Researcher: The target is a bacterial four helix bundle protein: MTTNELKLRTKNFSILIINLVEKLPNSIAGKTIANQIIRSGTSVGANYRAVCRARSDREFISKMNIVLEEADETMFWLELIIDRKWFDINEVSNLLDEGNQLTAIFVSSLKTVNTRISNSKI

The starting nanobody, numbered sequentially along its chain, is: QVQLQESGGGLVQAGGSLRLSCTTSGFTFSSLILSWFRQAPGEEREFVGRIYGYLDVTRYADSVKGRFTISRDNAKNTFYLQMNSLKTEDTAVYYCAANGRYSPDQYWGQGTQVTVSS

Predicted starting complex, target first:
């Protein structure tokens, strides 16, 4: 997967999150979770763009850890949404699967760079 | 070592029932995402259903919804596919596949044959 493909994929994930938020209930719980997941979910793509500008492996790791934190937080809010049964699972399964896939990609990317640093230690 | 082993396949008459098992080892069982796929001869592998172990939530392909049920036994590290009201179209090799939450690695069993006769 190219850098440009992942930029687009994370942007599309943000769009899926925004669409989900617009369907959340107008309750205290719905509004609170909406505010949280829209921030964290859109931050994945926003912070990934900063990863793409990293000038060193150390900067890459630092910025990618931020992306991973936002992805993991987004998945936590999505789990709460699913537990509340506000949606049929088929309405949110594509978002759930995409979130898991993106998070796996970020984990794999960090693992690759960490291995490279370990192999080249001075 | 991470391993998956399917069992419980066989010959069954249309309208009958069969339960497949997928025994796992080398995983953190409670967090697994476990999927069932099937493949008839000359066909692409087809999604059957999935359990998100960390959520205890299941999802099914439209072709099996209402007839197939995924369940698990945490004590035995085993997932099940209960297949009811079987049709000749359900004849295939059934595979289980698993990945940990946030893992890029997906692991596959060897498959078990299910044959539904008219």
């Amino acid at each position: 997967m190219t850098t440009n493909e992942l930029k687009l994929r994370t942007k599309n994930f943000s769009i899926l999150i925004i669409n989900l938020v617009e369907k959340l209930p107008n309750s205290i719980a719905g509004k609170t979770i909406a505010n949280q997941i829209i921030r964290s979910g859109t931050s994945v793509g926003a912070n990934y763009r900063a990863v793409c500008r990293a000038r060193s492996d150390r900067e890459f790791i630092s910025k990618m850890n931020i992306v991973l934190e936002e992805a993991d937080e987004t998945m936590f809010w999505l789990e709460l949404i699913i537990d509340r049964k506000w949606f049929d699972i088929n309405e949110v399964s594509n978002l759930l699967d995409e979130g898991n896939q993106l998070t796996a990609i970020f984990v794999s990317s960090l693992k690759t760079v960490n291995t490279r640093i370990s192999n080249s230690k001075i | 070592q991470v391993q998956l082993q399917e069992s419980g396949g066989g010959l069954v008459q249309a309208g009958g029932s069969l339960r497949l098992s997928c025994t796992t080892s080398g995983f953190t069982f409670s967090s697994l995402i476990l999927s069932w796929f099937r493949q008839a001869p000359g066909e692409e592998r087809e999604f059957v259903g999935r359990i998100y172990g960390y959520l205890d939530v299941t999802r099914y392909a439209d072709s099996v919804k209402g007839r197939f049920t995924i369940s698990r036994d945490n004590a035995k590290n085993t997932f099940y596919l209960q297949m009811n009201s079987l049709k000749t179209e359900d004849t295939a090799v059934y595979y289980c596949a698993a990945n940990g939450r946030y893992s890029p690695d997906q692991y596959w069993g060897q498959g078990t044959q299910v044959t539904v006769s008219s």

Modeller: All structures and binding effects here are computed predictions, not measurements.

Researcher: Is the nanobody's R50Y variant a weaker or stronger partner for the target?

Modeller: Far weaker, the prediction says. R50 in CDR2 forms a salt bridge with target D97, and with tyrosine no reliable binding pose emerges. Losing the positive charge is the likely cause.

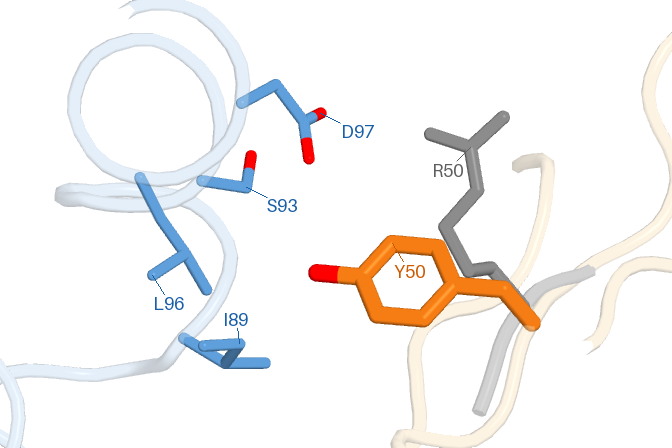
R50Y laid onto the earlier pose near target I89, S93, L96 and D97, with the old side chain gray, the new one orange and target residues blue. Here and below, any dashes link polar atoms that lie close in one sampled model; a bond that most other predictions lack is treated as absent in the text.

Researcher: Rate Y52H with R59S: helps, hurts, or neutral?

Modeller: Hurts badly, as modelled. Y52 lies against target L96 and D97 and hydrogen-bonds to the latter, while R59 hydrogen-bonds to target S93. The shorter replacements give no dependable pose, and neither can be blamed alone.

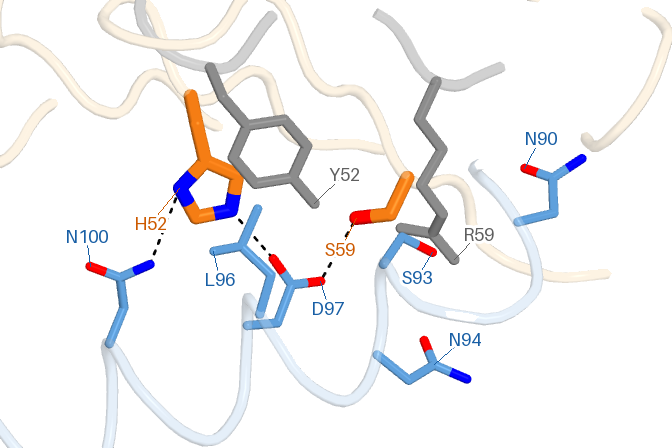
Y52H and R59S with target S93, L96 and D97.

Researcher: Y54P with R59H: good idea or bad idea for binding?

Modeller: Bad idea; predicted binding drops sharply. Y54 and R59 hydrogen-bond to target N100 and S93 respectively, and this design cannot be placed with confidence. Proline may distort CDR2, or histidine may lack arginine's reach.

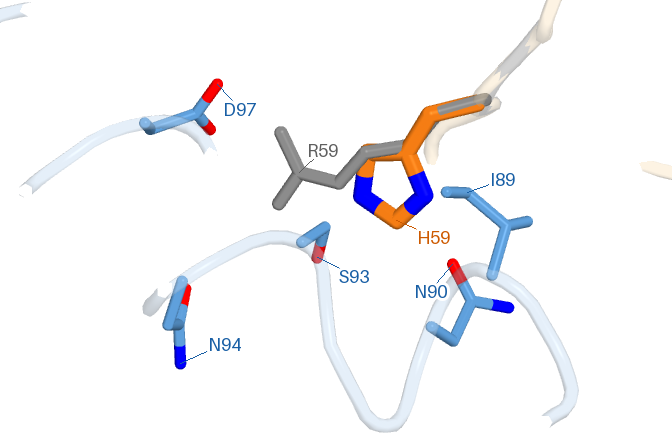
R59H laid onto the earlier pose near target I89, N90 and S93.

Researcher: Does L55F make a weaker or stronger partner?

Modeller: Much weaker, by prediction. L55 rests against target E79 and L96, whereas phenylalanine leaves the pose uncertain. Both are hydrophobic, so the ring may simply be too bulky.

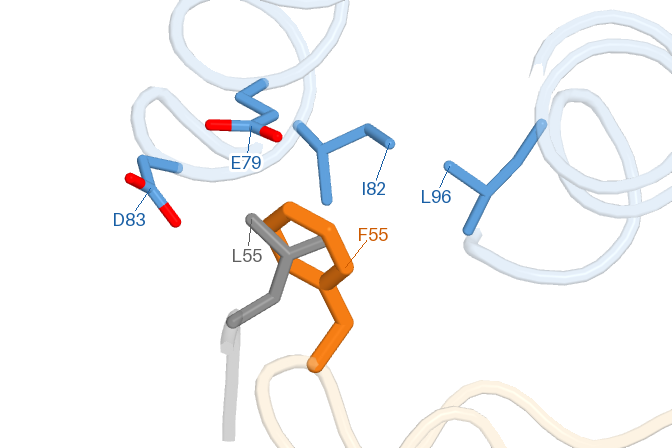
L55F with target E79, I82, D83 and L96.

Researcher: Does D56N with R101K help, hurt, or do neither?

Modeller: It is predicted to help, and this becomes the best design so far. K101 in CDR3 keeps arginine's salt bridge to target E79, and binder position 56 has no lasting target contact either way. These contacts don't explain the gain. Removing a negative charge near an acidic surface might contribute, but the substitutions' effects cannot be separated.

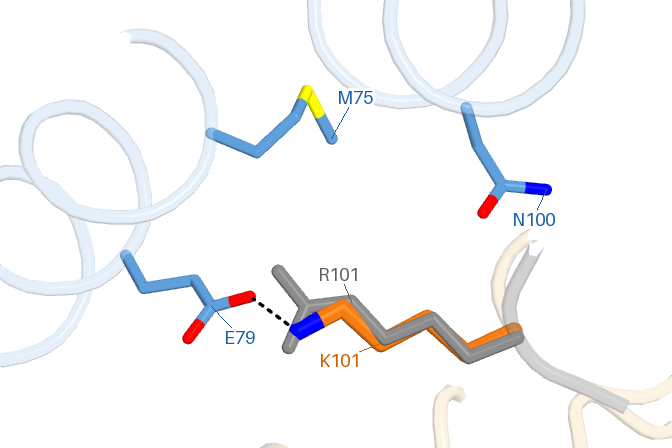
R101K with target M75, E79 and N100.

Researcher: Building on that, is Y102N a good or bad idea?

Modeller: Bad; computed binding drops. Y102 hydrogen-bonds to target D72, lies across M75, N100 and T103, and has a backbone hydrogen bond with N100. Asparagine keeps only the T103 contact, probably being too short for the rest. Binder Y54 picks up a hydrogen bond to target N100, apparently without compensating.

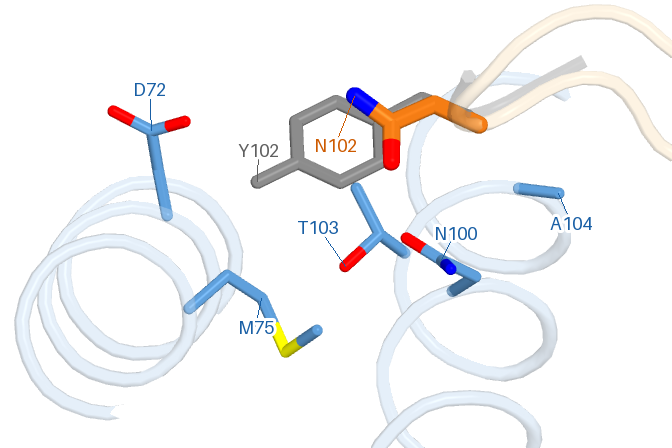
Y102N with target D72, M75, N100 and T103.

Researcher: Is the P104F variant weaker or stronger?

Modeller: Far weaker in the prediction. Proline and phenylalanine at this CDR3 position both touch target A104, so the contacts leave the loss unexplained. The large, rigid ring may fit poorly against the helix.

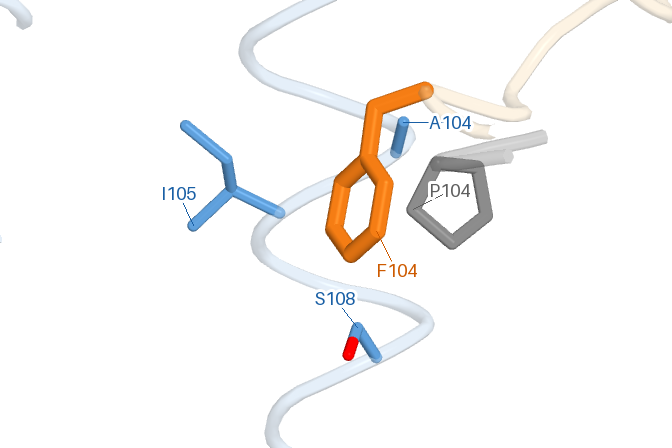
P104F with target A104, I105 and S108.

Researcher: Rate P104L: helps, hurts, or neutral?

Modeller: Helps, as modelled, and it joins the best design so far. Leucine keeps proline's contact with target A104 and extends to I105. A flexible aliphatic side chain seems to suit this small hydrophobic patch.

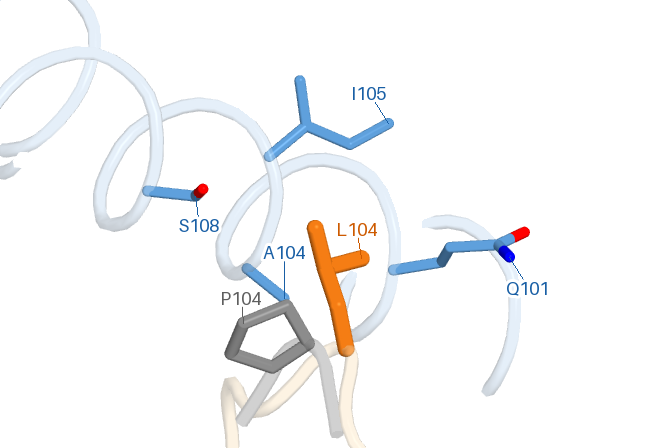
P104L with target Q101, A104, I105 and S108.

Researcher: N99K: good idea or bad idea?

Modeller: Good idea; predicted affinity rises, and K99 is carried forward. Binder N99 only grazes target N100, while the longer lysine hydrogen-bonds to it. That seems to outweigh the loss of binder Y102's backbone hydrogen bond with the same residue.

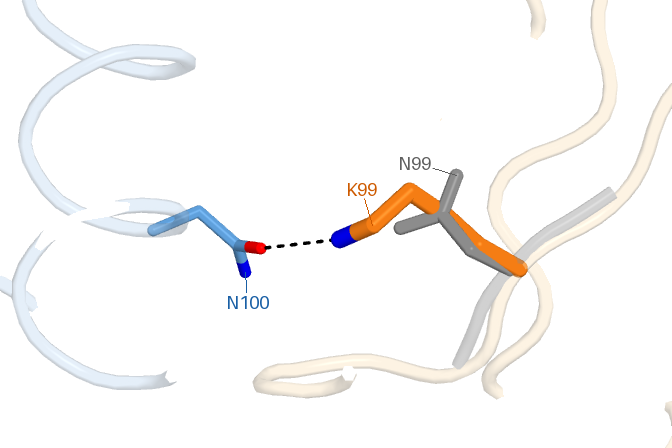
N99K with target N100.

Researcher: Is L55I a weaker or stronger partner?

Modeller: Apparently neither; it is predicted to be about level with the best design so far, so leucine stays. Isoleucine still meets target E79 but loses L96, suggesting that this particular L96 contact is dispensable.

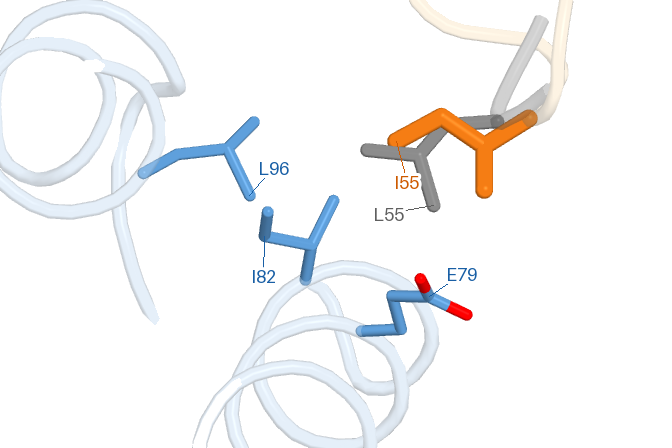
L55I with target E79, I82 and L96.

Researcher: Does the reversion L104P help or hurt?

Modeller: It hurts predicted binding greatly. Proline keeps target A104 but trades I105 for S108. The hydrogen bond to target N100 also passes from binder K99 to Y54, so position 104 may influence how the rest of CDR3 sits.

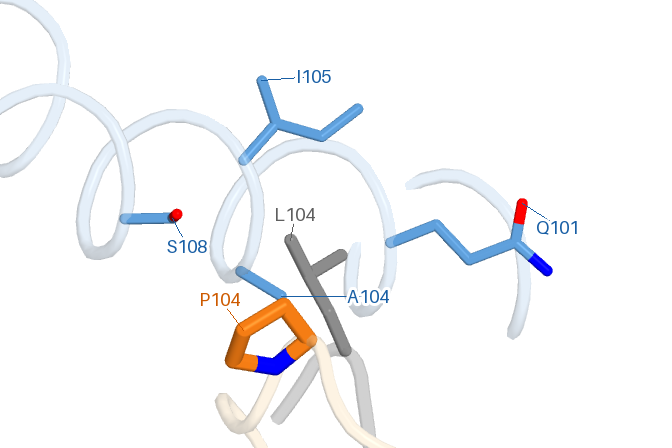
L104P with target A104, I105 and S108.

Researcher: I33Q with T58F: good or bad for binding?

Modeller: Bad; modelled binding falls. Position 33 in CDR1 goes from brushing target N100 to brushing D97, and position 58 in CDR2 only skims target I89 either way. The damage may be indirect: binder Y54 replaces K99 in bonding to target N100, and binder Y102 loses target M75. Either substitution could be responsible.

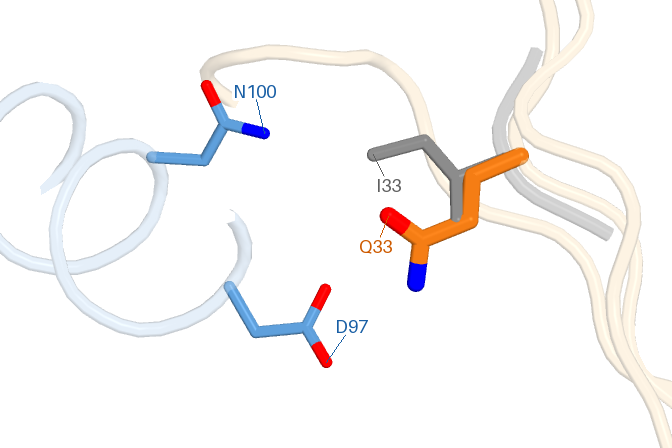
I33Q with target D97 and N100.

Researcher: Is K99Q with L104P weaker or stronger?

Modeller: Weaker, by prediction. Glutamine hardly reaches target N100, where lysine makes a hydrogen bond, and proline meets target S108 in place of A104 and I105. The drop is smaller than with L104P alone, so it cannot be pinned on K99Q.

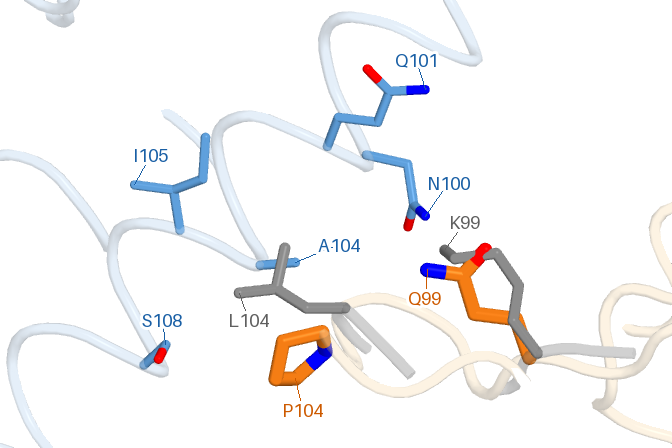
K99Q and L104P with target N100, A104, I105 and S108.

Researcher: How does Y52R with S103K rate?

Modeller: It is predicted to hurt severely. Y52 supplies a ring against target L96 and a hydrogen bond to D97, whereas S103 in CDR3 merely grazes target A104. The variant has no trustworthy pose. Losing the ring is a plausible cause, but the added lysine could also interfere.

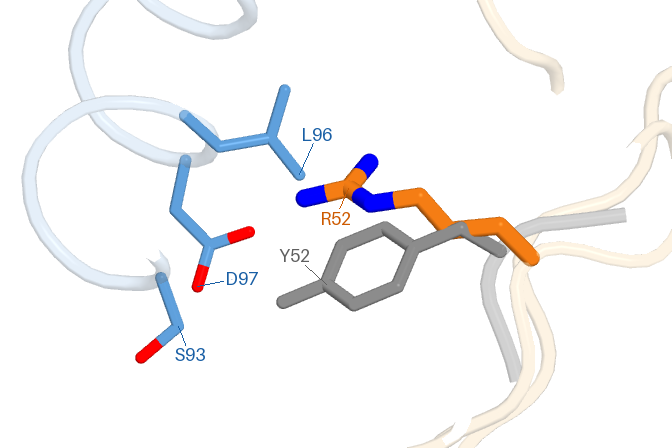
Y52R laid onto the earlier pose near target S93, L96 and D97.

Researcher: R50F: good idea or bad idea?

Modeller: Bad idea; expected binding falls steeply. Phenylalanine cannot replace the salt bridge to target D97 and, like tyrosine, yields no reliable pose. The site appears to want a positive charge, to reject a ring, or both.

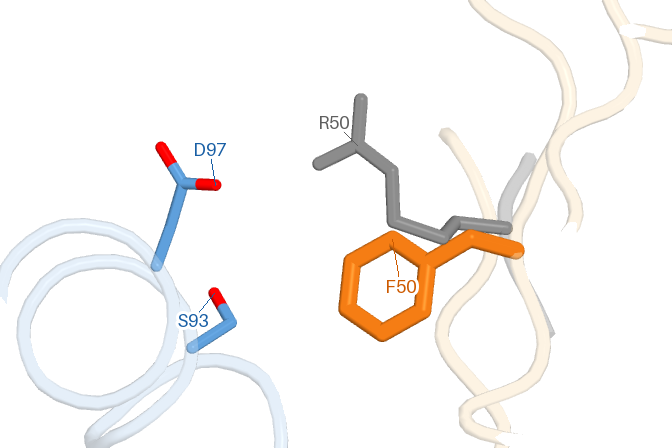
R50F with target S93 and D97.

Researcher: Does I33V with S103F give a weaker or stronger partner?

Modeller: Far weaker, as computed. Valine loses isoleucine's faint contact with target N100, and phenylalanine, like serine, scarcely meets target A104. Binder K99 again yields its N100 hydrogen bond to Y54, and binder Y102 loses target M75. One or both substitutions may shift CDR3.

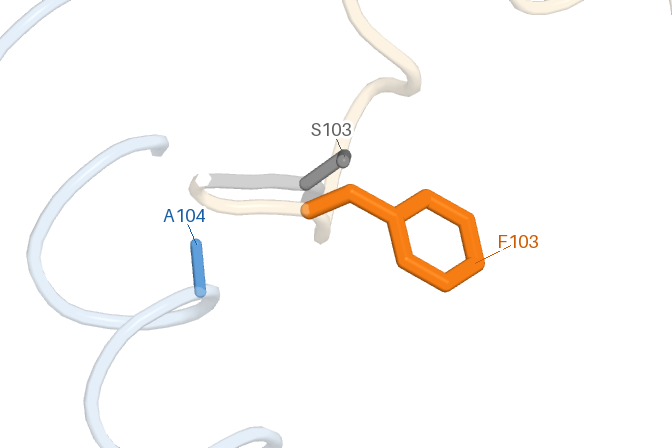
S103F with target A104.

Researcher: Rate Y102L with L104I: helps, hurts, or neutral?

Modeller: Hurts a great deal in the prediction. Binder I104 preserves the contacts with target A104 and I105, but L102 gives up tyrosine's hydrogen bond and close packing, only brushing target T103, A104 and V107. Binder K99 loses its bond to target N100, while R59 gains one to target N90. The contacts point toward position 102, though an effect of L104I is not excluded.

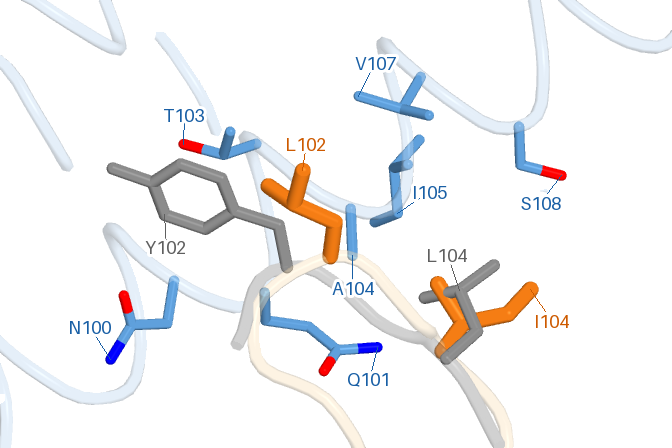
Y102L and L104I with target T103, A104, I105 and V107.

Researcher: Is Y102V by itself a good or bad idea?

Modeller: Bad; predicted binding drops sharply. Valine retains target T103 but loses D72, M75 and N100, and binder Y54 takes over from K99 in bonding to target N100. A small hydrophobic group seems unable to stand in for tyrosine's broad ring and hydroxyl.

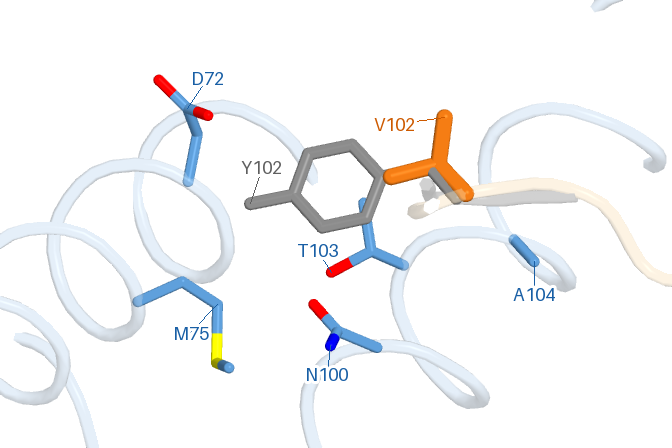
Y102V with target D72, M75, N100 and T103.

Researcher: Which design is best overall?

Modeller: The one carrying D56N, N99K, R101K and P104L. It is predicted to bind far better than the start, with a confidently modelled interface: QVQLQESGGGLVQAGGSLRLSCTTSGFTFSSLILSWFRQAPGEEREFVGRIYGYLNVTRYADSVKGRFTISRDNAKNTFYLQMNSLKTEDTAVYYCAAKGKYSLDQYWGQGTQVTVSS

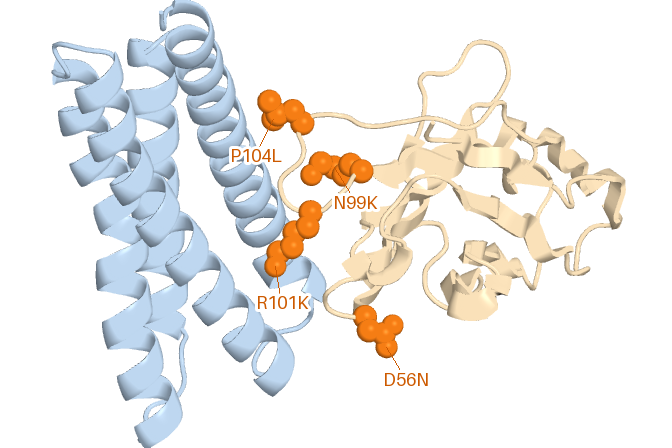
The whole final complex, with the target pale blue, the binder pale orange and the side chains that differ from the start as orange spheres.

Researcher: What does this target want from a binder?

Modeller: The predictions favor positive charges facing its acidic residues, with binder R50 at target D97 and binder K101 at target E79. In CDR3, they also favor lysine at 99 to hydrogen-bond with target N100, tyrosine at 102 to reach target D72 while covering M75, N100 and T103, and leucine at 104 against target A104 and I105.

In CDR2, they favor leucine or isoleucine at 55. Binder Y52, beside target L96 and D97, and binder R59, beside target I89 and S93, look worth keeping, although the evidence comes only from paired substitutions.

The predictions argue against aromatic rings at binder position 50, phenylalanine at 55 or 104, proline at 104, and smaller side chains at 102. They also call for care at the interface's edge, where residues that hardly meet the target may still unsettle CDR3.